User: How does a nanobody grip a surface that mixes exposed strand backbone, greasy side chains and charges? The target is a DNA-binding protein from the Burkholderia cepacia complex, or possibly one domain of it.

Target: MKTHLIPTLHSEPIMTTTDVCQTLGFTVSANLLRSLGTKPIAVTRNATYWRAADFPAICHSIARRLEKLAETTTTAAAPA

Starting nanobody: EVQLVESGGGLVQTGGSLRLSCTASGSISSFDFIGWYRQVPGTQYELVAGILRNGIKIYEDSVKGRFTISRDNAKNTLYLQMNSLKPEDTGMYYCAGAIFSRRRISWGQGTQVTVSS

Predicted starting complex, target first:
């Protein structure tokens, strides 16, 4: 009987930038994601592809950018 | 699921050459993209070179002019000829193939390349 743990999958899911945007619920560019430190797994003329496993890191990088902006912004925006 | 098996790694001196091979259990032409990635433990994978289904070859800037990717569809084999090797090229080299419509990338087990100074 095989266990539920199959630890060495030789394939993994990938996402287009459109897939990432759909999962986030808002639009980001591939250039923004690169500038925040995530490396795409593949780039074609039609799309940029990301590892699905990198999605949490993508989220963290966006959150860190937003926190930094909130710290340095002098606008009269309400605090969180 | 197509399995990929790399070979050809080893220890080589700076300035030396190696040829990596990657053999597929199924048709290599089924991939929209197939290429070589490398990793030093504890770092992210880095694309080294790839071939798109339409034959366009892509190289990382640091290997352009030194590495040549090629494929032989009849033998289901992808090659990476690595010339003028540098210590910076040291790492585990992985063959990987992607089928974009299925949102999947498949990896081989890797072959170690070590370039001594």
């Amino acid at each position: 009987m095989k266990t539920h743990l199959i630890p060495t999958l030789h394939s993994e899911p990938i996402m287009t930038t459109t897939d990432v945007c759909q999962t986030l619920g808002f639009t980001v560019s591939a250039n923004l994601l690169r500038s925040l430190g995530t490396k795409p797994i593949a780039v074609t003329r039609n799309a940029t592809y990301w590892r699905a496993a990198d999605f949490p890191a993508i989220c963290h990088s966006i959150a860190r950018r937003l926190e930094k902006l909130a710290e340095t912004t002098t606008t009269a925006a309400a605090p969180a | 699921e197509v399995q990929l098996v790399e070979s050809g790694g080893g220890l080589v001196q700076t300035g030396g050459s190696l040829r990596l091979s990657c053999t597929a259990s199924g048709s290599i032409s089924s991939f929209d993209f197939i290429g070589w990635y490398r990793q030093v433990p504890g770092t992210q994978y880095e694309l080294v070179a790839g071939i798109l289904r339409n034959g366009i070859k892509i190289y990382e800037d640091s290997v352009k002019g030194r590495f040549t990717i090629s494929r032989d569809n009849a033998k289901n084999t992808l090659y990476l000829q690595m010339n003028s090797l540098k210590p910076e090229d040291t790492g585990m080299y992985y063959c990987a193939g992607a089928i974009f419509s299925r949102r999947r990338i498949s990896w081989g087990q890797g072959t170690q390349v070590t370039v001594s100074s």

Reply: All structures and binding effects here are computed predictions, not laboratory measurements. Numbering runs sequentially along each chain, without an antibody scheme. The binder's CDR3 runs along target residues S11 to I14, while its framework Y37 and W107 touch target I41. Each round swaps binder residues in the reference, the best design so far.

User: Could I105W give the binder a tighter predicted hold?

Reply: No, a far looser one, with no reliable pose. I105 pairs its backbone with target E12 and rests against E12 and I14. Tryptophan is probably too bulky there.

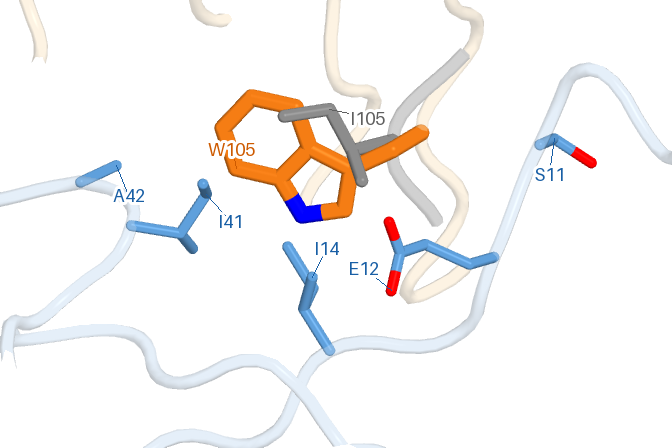
I105W overlaid on the reference pose near target E12, I14 and I41, with the old side chain gray, the new orange and target residues blue. Only one of the repeated predictions is pictured each time, with dashes for its possible hydrogen bonds; the description keeps to bonds found in a majority of the models.

User: What is the computed verdict on R104G: tighter, looser or the same?

Reply: Much looser, and the placement becomes uncertain. R104 hydrogen-bonds to target S11 and lies against S11, E12 and P13. Glycine removes the side chain and may make the loop too flexible.

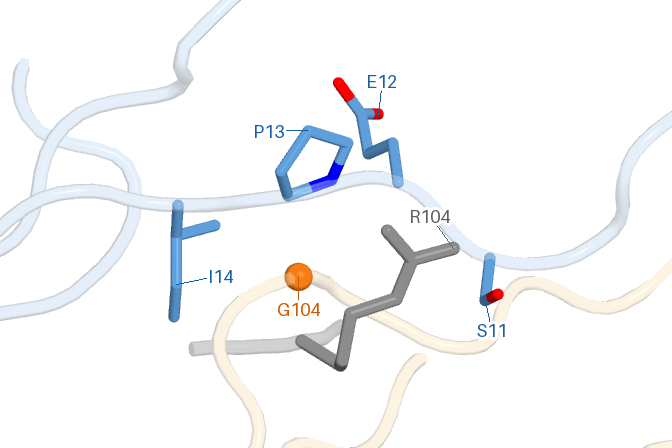
R104G overlaid on the reference pose near target S11, E12 and P13.

User: How does K57P change predicted binding?

Reply: It leaves binding about as is. Neither residue makes lasting target contact from this CDR2 position, and the reference stays.

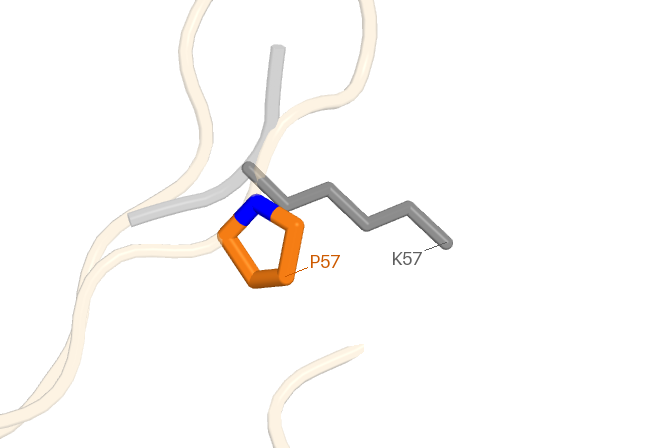
K57P, with no target residue close enough to draw.

User: Does R102L reduce the expected affinity?

Reply: No, predicted affinity rises, and this becomes the reference. Neither side chain steadily touches the target, although binder Q44 now meets target K39. Removing a charge from an arginine-rich CDR3 might settle the loop, but the contacts don't establish why it helps.

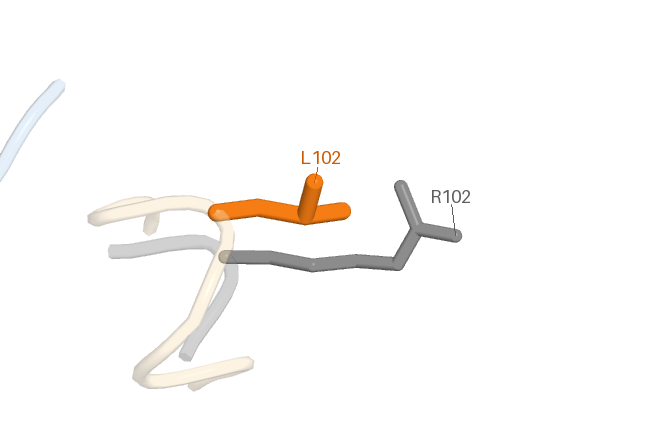
R102L, with no target residue within drawing range.

User: Could R103K tighten the modelled hold?

Reply: No, it loosens, so arginine stays. Lysine keeps the backbone hydrogen bond with target I14 and the salt bridge to D19. It loses the packing against I14, and binder Q44 leaves target K39, which may explain the decline in this setting.

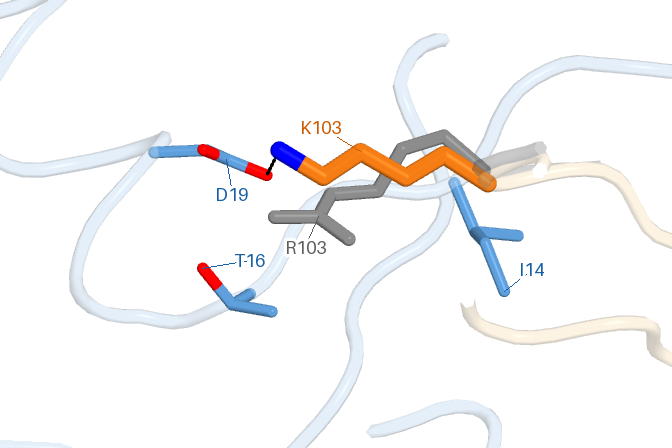
R103K beside target I14, T16 and D19.

User: What is the prediction for R104E?

Reply: Far looser binding, with no dependable pose. Glutamate replaces the arginine that bonds to target S11 and puts a negative charge near target E12. Repulsion is plausible, but glycine also fails, so losing arginine may be enough.

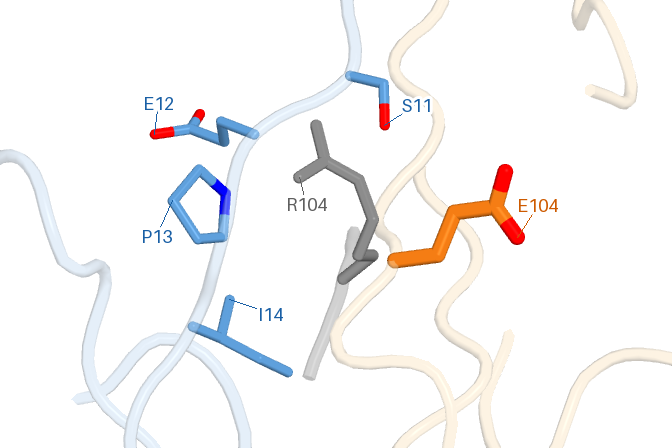
R104E overlaid on the reference pose near target S11, E12 and P13.

User: What do F100Y and I105L together do to computed binding?

Reply: They erode it severely, leaving no convincing pose. F100 sits against target I14, T44 and Y49, and I105 against E12 and I14. An added hydroxyl or shifted branching could upset that fit, but neither swap can be singled out.

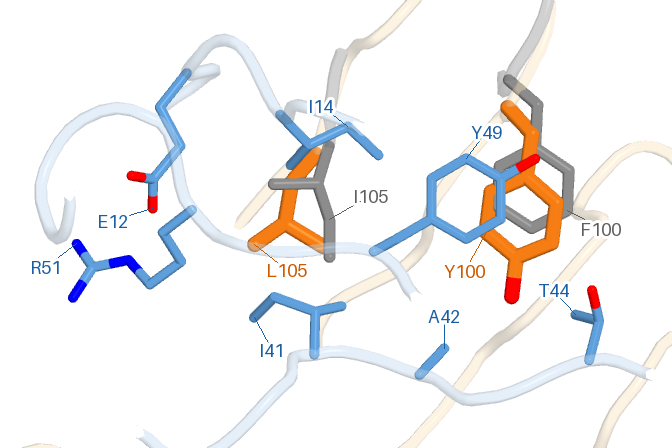
F100Y and I105L near target E12, I14, T44 and Y49.

User: Does F100P lower the predicted affinity?

Reply: Yes, sharply. Proline keeps contact with target Y49 but loses I14 and T44, suggesting that the aromatic ring is needed to span this patch. Binder Q44 also leaves target K39. New packing by binder L52 on target T44 and binder R103 on target D19 doesn't compensate.

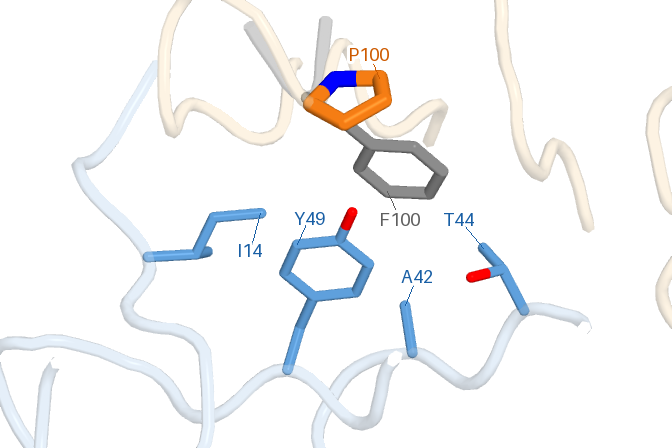
F100P near target I14, A42, T44 and Y49.

User: Might L52I give a firmer hold in the model?

Reply: No, a looser one. In CDR2, isoleucine presses against target T44, which leucine only grazes. However, binder E1, Q44 and W107 lose packing with target L9, K39 and H10, respectively. The local gain may come at the cost of shifting the binder.

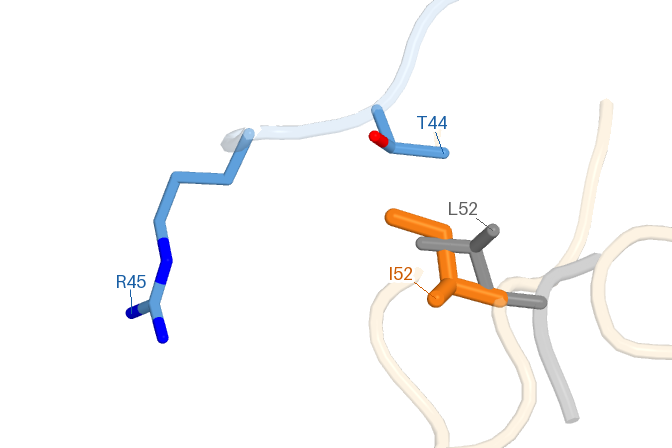
L52I beside target T44 and R45.

User: Is I34M with I105V predicted to be tighter, looser or the same?

Reply: Looser. Position 34 in CDR1 has no steady target contact either way. Valine keeps isoleucine's contacts and adds a backbone hydrogen bond to target S11, while binder Q44 loses target K39. That doesn't reveal which swap is responsible.

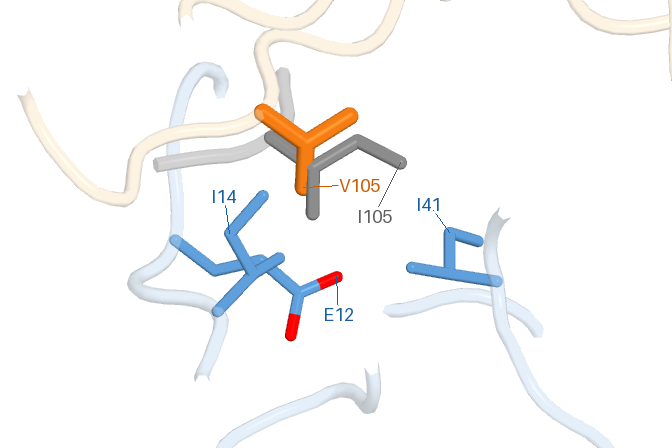
I105V near target E12, I14 and I41.

User: How does I105P affect modelled binding?

Reply: It erodes it greatly, and no trustworthy pose remains. Proline lacks an amide hydrogen and constrains the chain, so it probably disrupts the backbone pairing with target E12.

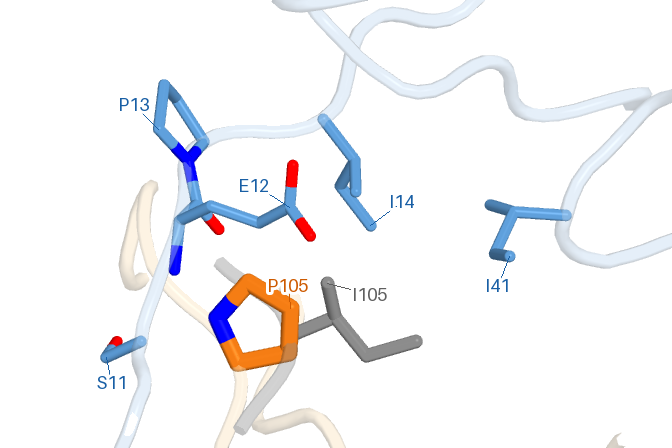
I105P overlaid on the reference pose near target E12, I14 and I41.

User: Does R103H cost any expected affinity?

Reply: Yes, predicted affinity falls steeply and the pose is unresolved. Histidine is shorter than arginine and mostly uncharged, so it likely cannot maintain the salt bridge to target D19.

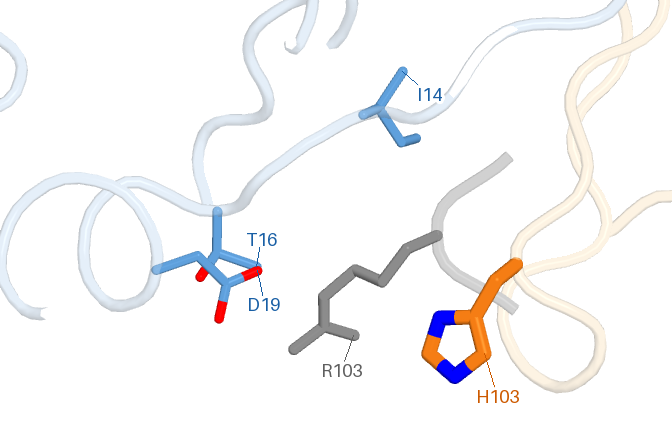
R103H overlaid on the reference pose near target I14, T16 and D19.

User: Could A98I strengthen the computed hold?

Reply: Yes, the predicted hold is tighter, making this the new reference. In CDR3, alanine just brushes target I14, whereas isoleucine brushes both I14 and A42. It may fill that hydrophobic space better, though the contacts are light and binder F33 loses its packing on target A42.

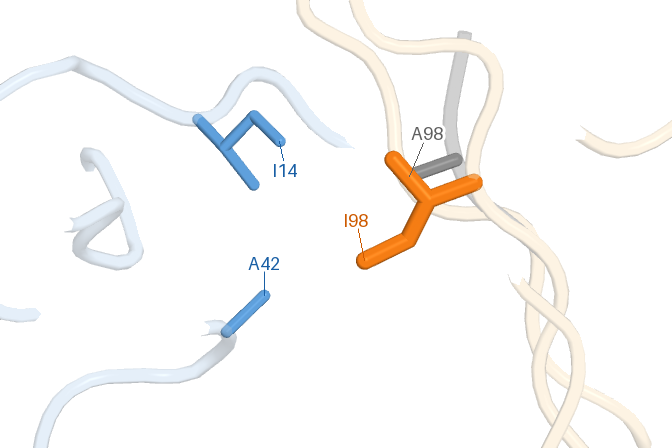
A98I beside target I14 and A42.

User: What verdict do the predictions give on R103E?

Reply: Much looser, without a credible pose. Arginine pairs with target D19, and glutamate would present a like charge that probably repels it.

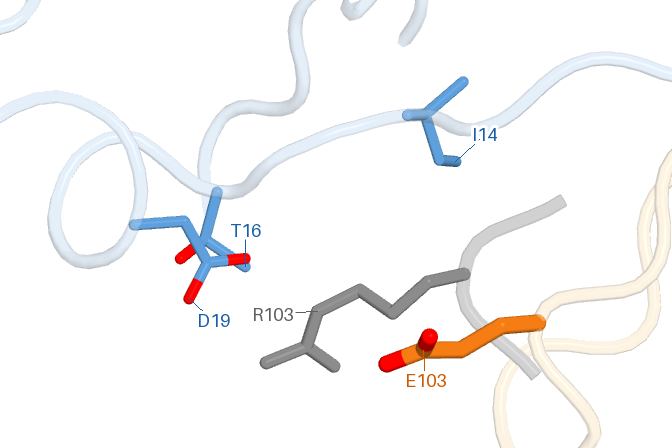
R103E overlaid on the reference pose near target I14, T16 and D19.

User: How do R104K and I105Y together alter predicted binding?

Reply: They weaken it drastically, and the binder finds no clear placement. Lysine may not reproduce arginine's bonding to target S11, and tyrosine may crowd the spot where isoleucine meets target E12, I14 and I41. Either or both could be responsible.

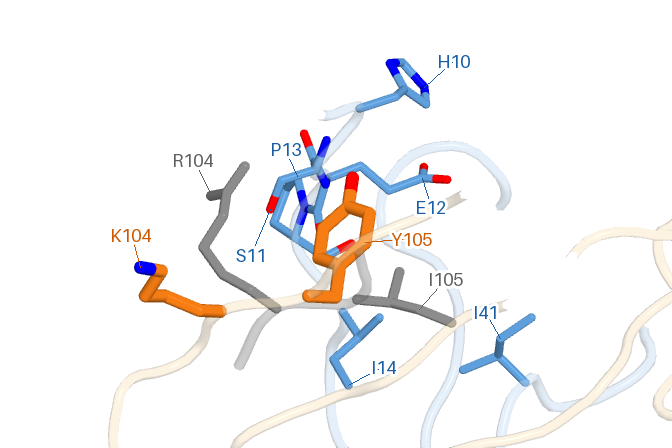
R104K and I105Y overlaid on the reference pose near target S11, E12, I14 and I41.

User: Does I34L reduce the modelled affinity?

Reply: No, it seems steady, and the reference is unchanged. Neither residue holds a target contact. A salt bridge between binder E46 and target K39 disappears at little apparent cost.

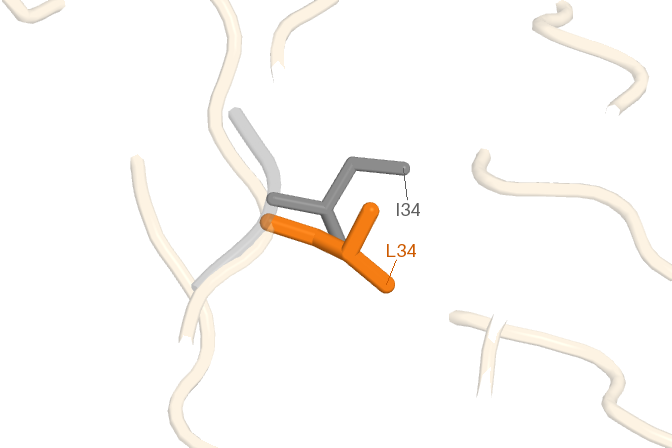
I34L, with no target residue near enough to show.

User: Could I58T with R103K give a tighter predicted hold?

Reply: Yes, and both are kept. In CDR2, threonine gives up isoleucine's faint touch on target V43. Lysine retains the bonds to target I14 and D19 and packs against I14, which arginine no longer does in this reference. Binder E46 loses its salt bridge to target K39, and binder I105 its hydrogen bond to target S11. R103K alone did worse before A98I was present, so context seems to matter, and neither swap can take the credit.

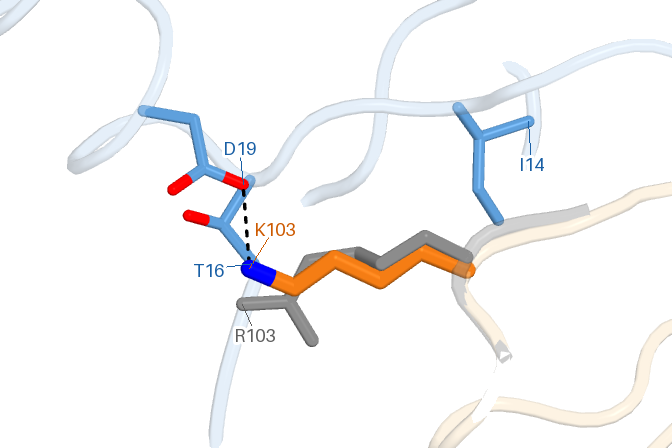
R103K next to target I14, T16 and D19.

User: Which design is best overall?

Reply: The one carrying I58T, A98I, R102L and R103K. It has a confidently modelled interface and is predicted to bind far better than the start.

Final nanobody: EVQLVESGGGLVQTGGSLRLSCTASGSISSFDFIGWYRQVPGTQYELVAGILRNGIKTYEDSVKGRFTISRDNAKNTLYLQMNSLKPEDTGMYYCAGIIFSLKRISWGQGTQVTVSS

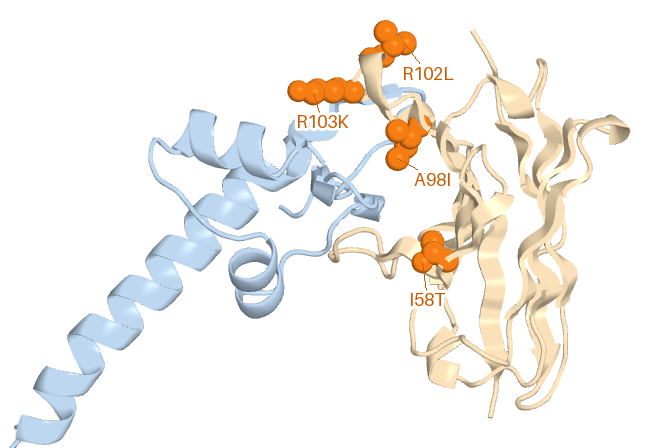
The final complex, with the target pale blue, the binder pale orange and the changed side chains as orange spheres.

User: What does this target want from a binder?

Reply: The predictions favor a CDR3 that pairs its backbone with target E12 and I14. Binder position 103 needs a long, positive side chain for target D19, with the choice of arginine or lysine depending on context. Position 104 favors arginine against target S11, and 105 favors isoleucine against target E12, I14 and I41. Phenylalanine at 100 covers target T44 and Y49, isoleucine at 98 adds packing on target I14, and leucine is preferred to arginine at 102.

In the framework, binder Y37 and W107 rest on target I41, and W107 also bonds to target H10 and E12. Their importance is inferred from contacts alone, since neither is swapped.

The predictions argue against glutamate at 103 or 104, histidine at 103, glycine at 104, proline at 100 or 105, and bulky aromatics at 105. Even conservative swaps need caution, because a new local contact can come with losses elsewhere.